# Editing a minibinder against a DUF4265 domain-containing protein

The target, a DUF4265 domain-containing protein: MSSPDTGPPRPARDDPPPPGVGRRIKVWFRFVPREDWLPYDTEGLWATRLSADTARVDNVPFLQDGVAEGETVRFTTDADGVHWATGRVADSGNCTVRVLPVPDGPLGRDARAVHERFSPFGLGGEVFSADFPLVALTVPVGADFRAIKELLVRGRDEGWWHFEVSCATEAWREA

The starting minibinder, 66 residues long: VNFAKLSPFEQEMYLIYLELRARGELPEAPRIRLSSSGSSSSDDEVLSPNGESAIQTSEERERRRQ

A model of the two together, with the target as the first chain:
């Protein structure tokens, strides 16, 4: 069978689309956790299928380094029907920042309060879960990188949050 | 786990993970989308309430394959 992904597509019109193209699929990324600090070694991201073996990432990554929302990745599909990323095809220009409020800090465990601090920049993001207030933010190309960096550093220094930049562009690093 | 070698971010992540694991409340599915323009709770949505776990341990992945 030539189609690697046999899941039924949802037609945008009444006609069925080409097999799998345009469909929301889950693409899994493998990584090796440094120091075994968490037991997780994969992350599944929702994506829009662009071809038989490429997809555009639609989630911001929480654990996978070097990937940002909007990037195109290549994937393979295993015998169980699981899609595995094998590499990036095209950069999006976007950066990924992870922010975790300090539980005893001024924001407590409030992921919404963290996100609201970035409201002047209009950033989109996701929260890991209701009880795990890890915030992952997509910083698009064209955003005010310097101001965002200053806010991140200020919040860290004032005890509001910890943060990491898990995917950075050259423009981000130079700002 | 060599806790002392973790960054402060990683240390806090690990402590939260241990707390939730001890309570049997590890997050499996819901990721909560945050609005890009300042949101109320009505603008937040769970991205994949019926979806597969977004993050897995090696043991969980092996169990699914069987």
């Amino acid at each position: 069978m030539s189609s690697p992904d046999t899941g039924p597509p949802r037609p945008a019109r009444d006609d069925p689309p080409p097999p799998g193209v345009g469909r929301r699929i889950k693409v899994w990324f493998r990584f090796v956790p440094r120091e075994d600090w968490l037991p997780y070694d994969t992350e599944g991201l929702w994506a829009t299928r662009l071809s038989a073996d490429t997809a555009r990432v639609d989630n911001v990554p929480f654990l996978q380094d070097g990937v940002a929302e909007g990037e195109t990745v290549r994937f393979t599909t295993d015998a169980d029907g699981v899609h595995w990323a094998t590499g990036r095809v095209a950069d999006s220009g976007n950066c990924t920042v992870r922010v975790l409020p300090v539980p005893d800090g001024p924001l407590g465990r409030d992921a919404r309060a963290v996100h609201e601090r970035f409201s002047p920049f209009g950033l989109g993001g996701e929260v890991f879960s209701a009880d795990f207030p890890l915030v992952a933010l997509t910083v698009p190309v064209g955003a005010d990188f310097r101001a965002i960096k200053e806010l991140l550093v200020r919040g860290r220094d004032e005890g509001w949050w910890h943060f990491e930049v898990s995917c950075a562009t050259e423009a981000w690093r130079e700002a | 786990v060599n806790f002392a070698k973790l960054s402060p971010f990683e240390q806090e992540m690990y402590l939260i993970y241990l707390e939730l694991r001890a309570r049997g409340e590890l997050p499996e599915a819901p990721r909560i989308r945050l609005s890009s323009s300042g949101s109320s709770s009505s603008d937040d949505e769970v991205l994949s309430p019926n979806g597969e776990s977004a993050i897995q341990t090696s043991e969980e992945r092996e169990r699914r394959r069987q």

The binder's first helix lies across target W37, L100, F132 and H162. A long loop then follows the target strands around V127 and G44, leading to a second helix near target W84. All structures and binding effects here are computed, not measured.

Each mutant is compared with the parent, the best design so far. Edited residues always belong to the binder.

## S58->A

S58, in the second helix, hydrogen-bonds to target D41. Does its hydroxyl matter?

Result: The edit is predicted to be neutral, and the parent stays. Alanine only grazes D41, so the bond appears dispensable.

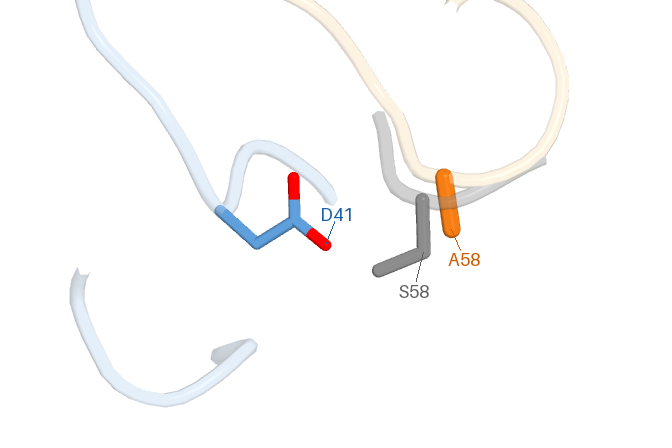
S58->A beside target D41, with the old side chain gray, the new one orange and target residues blue. Here and below, any dashes link polar atoms that lie close in one sampled model; some don't hold up in repeat predictions, and the text doesn't count them.

## F9->I + I55->V

First-helix F9 rests on target R98, L100, L134 and H162 through E164. Loop residue I55 meets target Y40, E43, F62, L63 and F128. What happens when both shrink?

Result: The calculation strongly favors the pair, which becomes the parent. I9 gives up L134 and V55 gives up F62, while binder L26 and P27 gain contact with target Y40. Smaller hydrophobic groups may let the chain settle better, but neither edit can be credited alone.

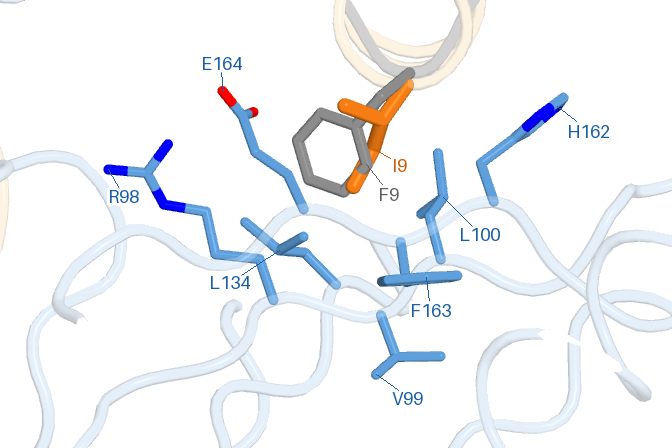
F9->I among target R98, L100, L134 and H162.

## M13->F

M13, in the first helix, touches target W37, F132 and L134. How does a ring fare here?

Result: It is computed to be unfavorable. F13 adds target L38, Y40, L63 and F128, but the rigid ring may crowd this hydrophobic pocket.

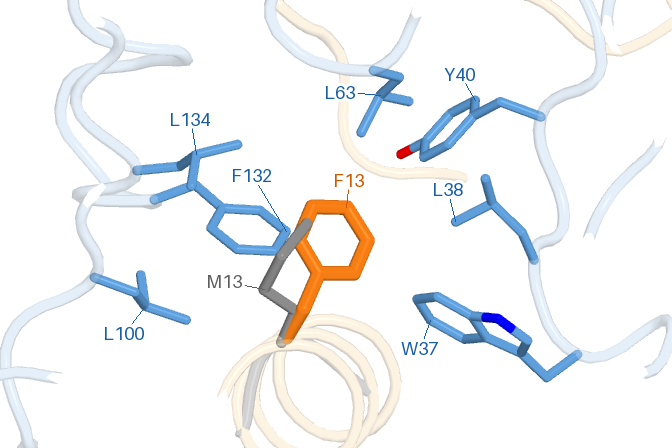
M13->F among target W37, Y40, L63 and F132.

## E12->D

First-helix E12 lies against target L100 and P103 and hydrogen-bonds to H162. What does a shorter acid do?

Result: The predicted effect is neutral, so E12 stays. Aspartate loses L100 but keeps P103 and the hydrogen bond, suggesting that the extra reach adds little.

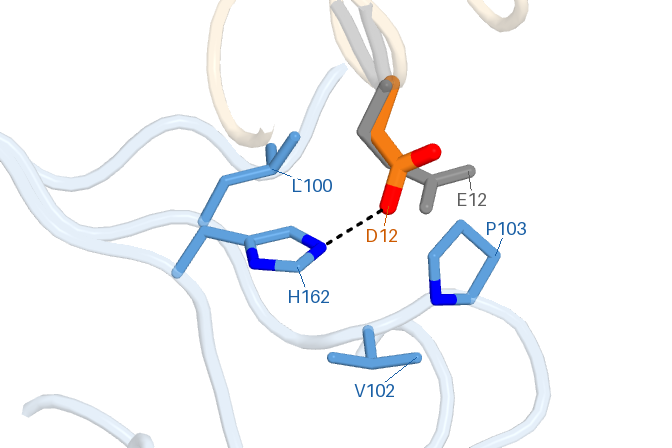
E12->D near target L100, P103 and H162.

## E52->G

Loop residue E52 forms a salt bridge with target K26. What if its side chain goes?

Result: The calculation disfavors this mutant. Backbone hydrogen bonds to target K26 and W46 replace the bridge, and other loop contacts rearrange. Glycine's flexibility may matter more than the missing charge.

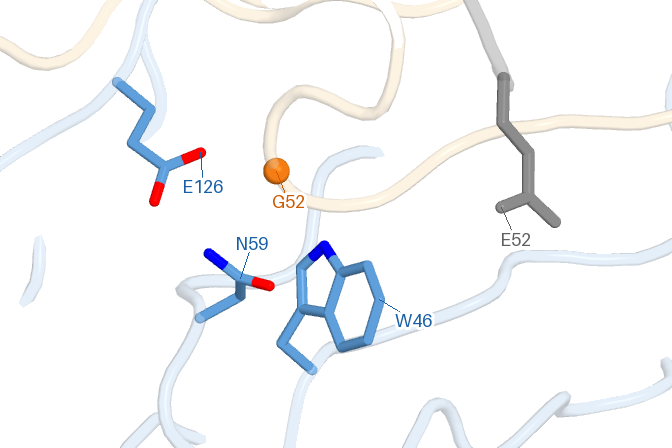
E52->G near target W46, N59 and E126, with the old binder overlaid on the new pose.

## A54->G

In the loop, A54 makes a backbone hydrogen bond with target G44. Does its methyl group count?

Result: Removing it is predicted to be deleterious. The bond survives, but binder L26 and P27 lose target Y40, perhaps because glycine loosens the loop.

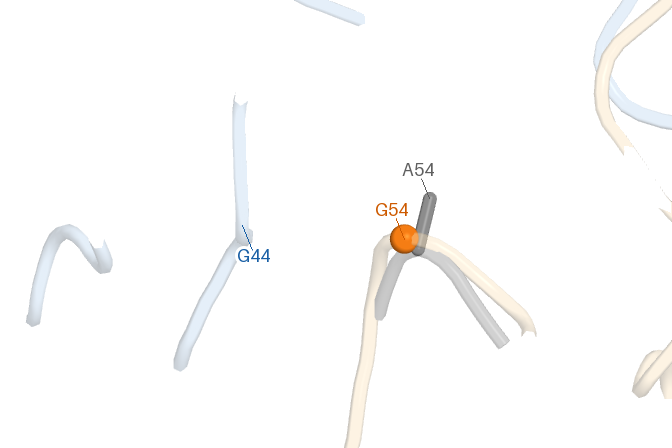
A54->G beside target G44.

## M13->L

How does leucine compare with M13 against target W37, F132 and L134?

Result: The calculation has no clear preference, and methionine stays. L13 keeps those partners and adds target L100. The pocket seems to accept either medium-sized hydrophobic side chain.

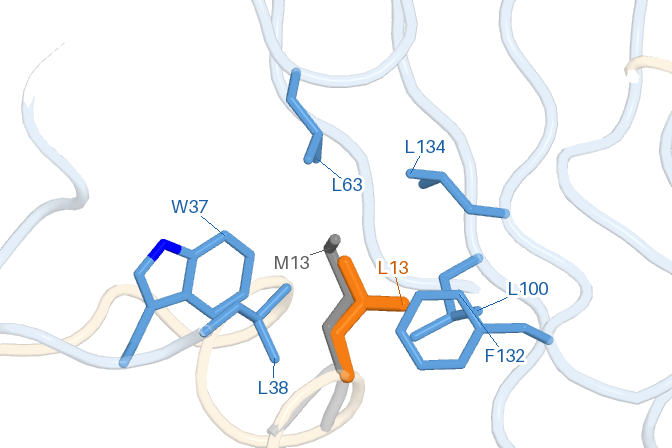
M13->L among target W37, L100, F132 and L134.

## E10->F

First-helix E10 forms a salt bridge with target R34 and touches W37, but sits near the like-charged target E164. What does an uncharged ring change?

Result: The swap is computed to be unfavorable. F10 contacts target R34, W37, R98 and E164, but losing the salt bridge probably outweighs any relief from repulsion.

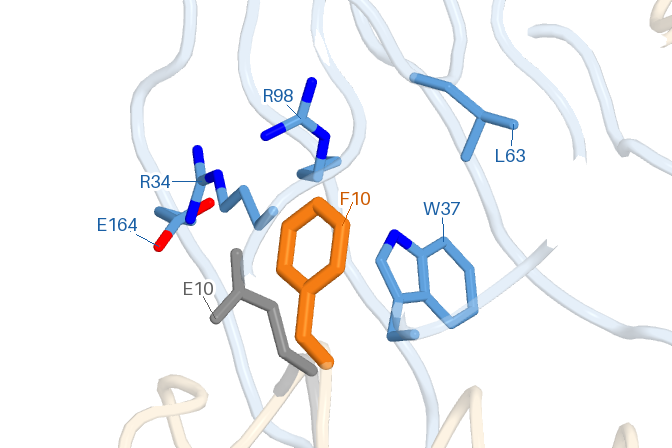
E10->F among target R34, W37, R98 and E164.

## I16->F

I16, in the first helix, sits against target L100 and F132. How is a larger side chain received?

Result: It is strongly disfavored by the calculation. F16 trades L100 for target D131, while binder E12 loses target H162 and binder M13 loses target L134. The ring likely disturbs how the helix sits.

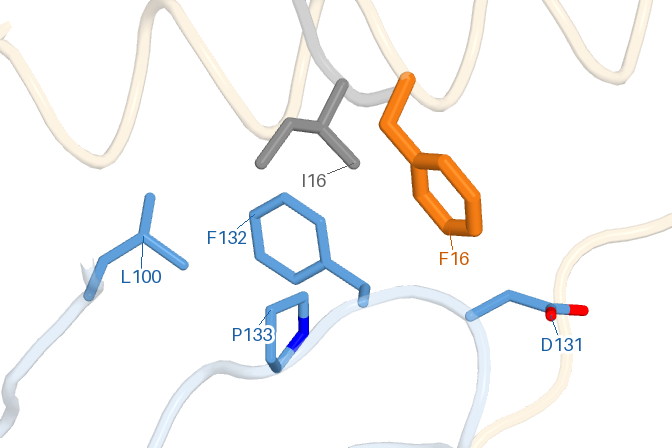
I16->F near target L100, D131 and F132.

## P8->I

P8, early in the first helix, just brushes target H162. What does isoleucine do here?

Result: The edit is predicted to be deleterious. I8 rests on H162, but binder E12 loses its hydrogen bond there, along with target L100 and P103. Proline may help position the start of the helix.

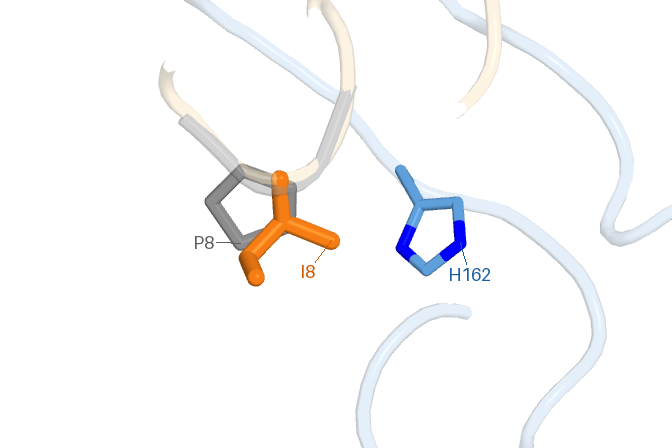
P8->I beside target H162.

## I9->S + L47->M

I9 covers target R98, L100 and H162 through E164. Loop residue L47 touches target E126 and hydrogen-bonds through its backbone to W46. How do serine and methionine compare?

Result: The pair is computed to be highly unfavorable. The pose shifts, leaving S9 skimming target V102, P103 and D104, while M47 keeps W46 but loses E126. Lost hydrophobic burial at position 9 is a plausible cause, though the edits are not separated.

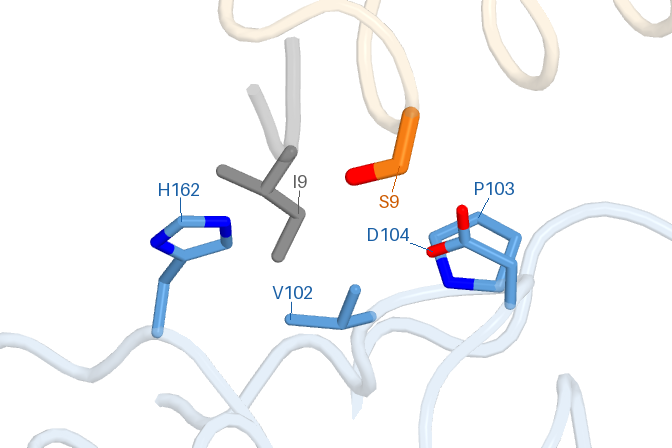
I9->S near target V102, P103, D104 and H162, with the old binder overlaid on the new pose.

## K5->Q + I9->K

K5, ahead of the first helix, touches target E35 and bonds through its backbone to R34. I9 occupies the patch around target R98 and L100. What follows from changing both?

Result: The calculation strongly disfavors this mutant. Q5 has no lasting contact, and K9 keeps only H162 from the patch while bonding to the backbone of target R156. A positive charge probably suits the surface beside R98 poorly, although either edit could contribute.

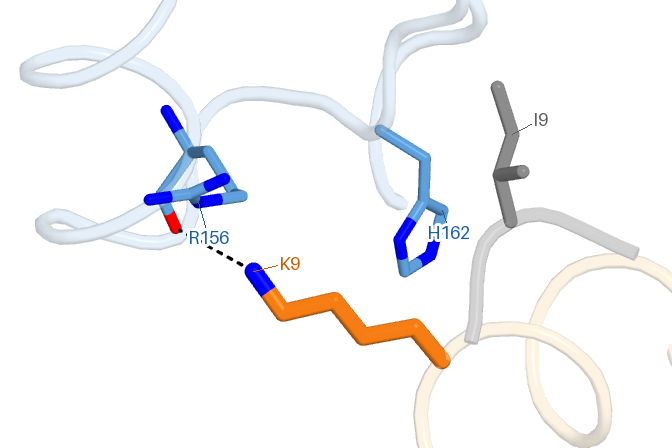
I9->K near target R156 and H162, with the old binder overlaid on the new pose.

## A29->Y

Loop residue A29 lies against target F128. What if it becomes aromatic too?

Result: Tyrosine is predicted to be deleterious. It meets target S129 instead, and binder L26 and P27 lose target Y40, suggesting that its bulk displaces the loop.

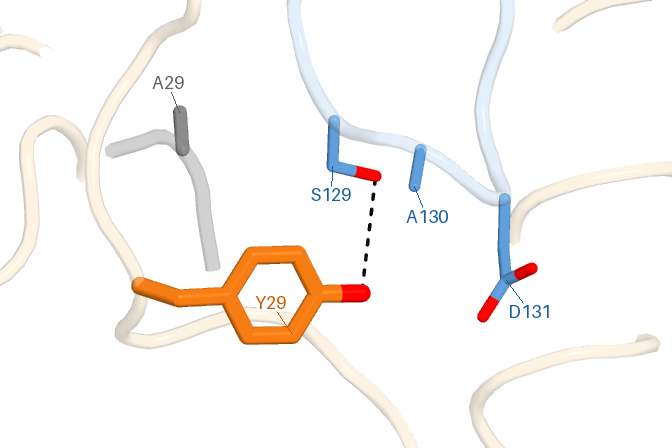
A29->Y near target S129, A130 and D131, with the old binder overlaid on the new pose.

## E12->A + E52->D

E12 contacts target L100, P103 and H162, while E52 pairs with target K26. What comes of trimming both?

Result: The combination is predicted to be neutral, and the parent stays. A12 only grazes L100 and H162, and D52 has no steady partner. Neither the hydrogen bond to H162 nor the salt bridge seems essential.

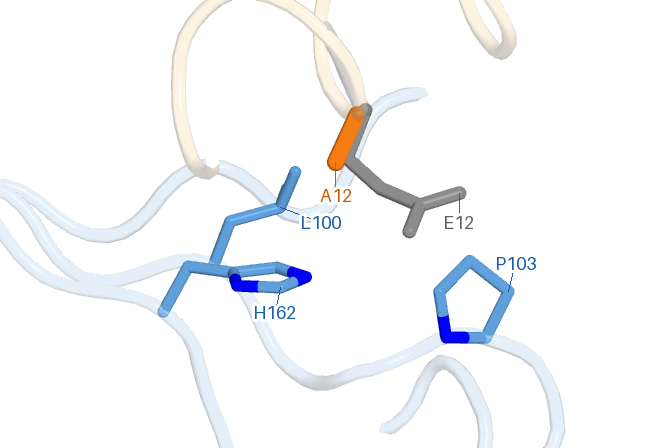
E12->A near target L100, P103 and H162.

## S48->F

Loop residue S48 makes only glancing contact with target K26. How does phenylalanine fare in its place?

Result: It is favored by the calculation and joins the parent. F48 lies against target K26, W28, G44 and W46. The tryptophan rings and lysine's hydrocarbon stem likely offer nonpolar surface that serine cannot cover.

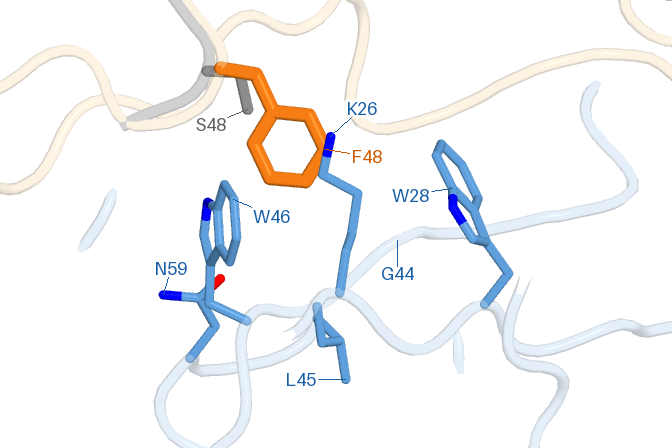
S48->F among target K26, W28, G44 and W46.

## I9->L + V55->S

I9 now touches target R98 through L100 and H162 through E164. V55 meets target Y40, E43, L63 and F128. What do leucine and serine do together?

Result: They are predicted to be strongly deleterious. The pose shifts, L9 keeps only L100, H162 and E164, and S55 makes no stable contact. A small polar group may be a poor match for valine's largely hydrophobic pocket.

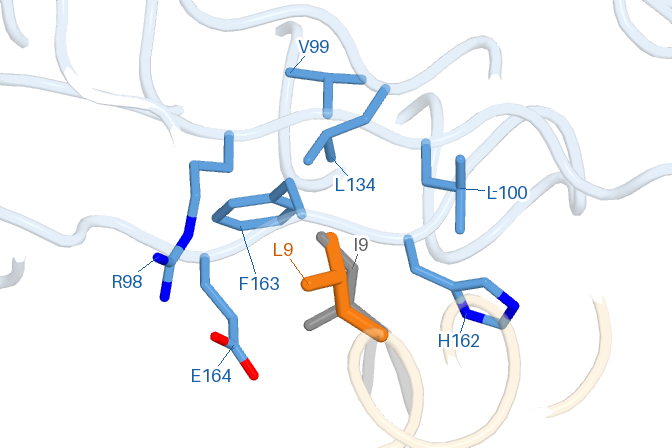
I9->L among target R98, L100, H162 and E164.

## I9->L

With V55 in place, what does leucine alone do on I9's patch around target L100 and H162?

Result: The computed effect is neutral, so I9 stays. L9 retains every partner except target V99. This points to V55->S as the main liability in the previous mutant.

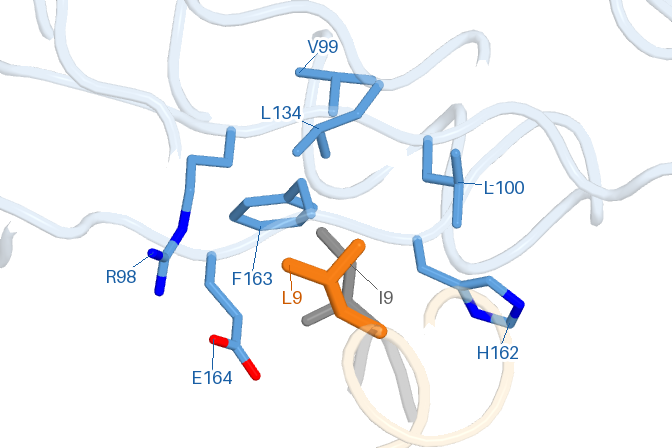
I9->L among target R98, V99, L100 and H162.

## L20->F

L20, late in the first helix, touches target D131 and F132. What does a ring do at this end?

Result: The edit is predicted to be beneficial and is kept. F20 contacts only D131, while binder P27 picks up target F132. These contacts do not clearly explain the gain.

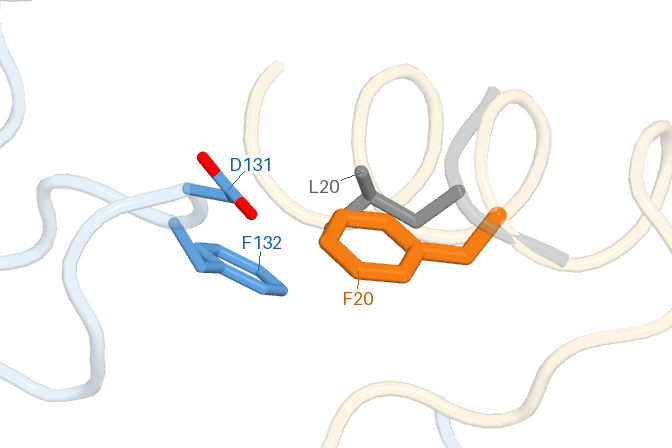
L20->F beside target D131 and F132.

## F9->I + L20->F + S48->F + I55->V

The best design overall carries these edits, and the calculation strongly favors it over the start, with a confidently predicted interface.

Its sequence: VNFAKLSPIEQEMYLIYLEFRARGELPEAPRIRLSSSGSSSSDDEVLFPNGESAVQTSEERERRRQ

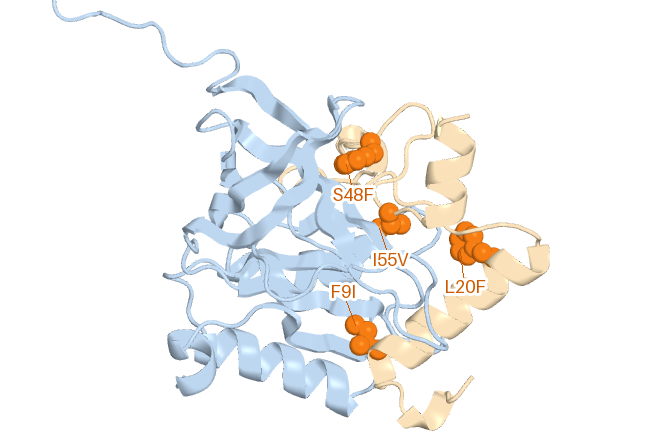
The final complex, with the target pale blue, the binder pale orange and side chains that differ from the start as orange spheres.

## What this target wants from a binder

Along the first helix, the predictions favor medium-sized hydrophobic side chains: isoleucine or leucine at 9 against target L100 and H162, methionine or leucine at 13 against target W37 and F132, and isoleucine at 16. They also favor keeping binder P8, and binder E10 opposite target R34. Positions 12 and 58 tolerate smaller residues.

In the loop, the predictions favor phenylalanine at 48 against target W28 and W46, and a compact hydrophobic residue such as valine at 55. Binder R31's salt bridges to target E43 and E126 and the backbone pairing of binder I32 and L34 also support the modelled interface, though no edit tests them.

Aromatic rings are favored at binder positions 20 and 48 but disfavored at 10, 13, 16 and 29, even where they add contacts. The predictions also argue against glycine at 52 or 54 and, on the evidence of paired edits, against polar or charged residues at 9 and serine at 55.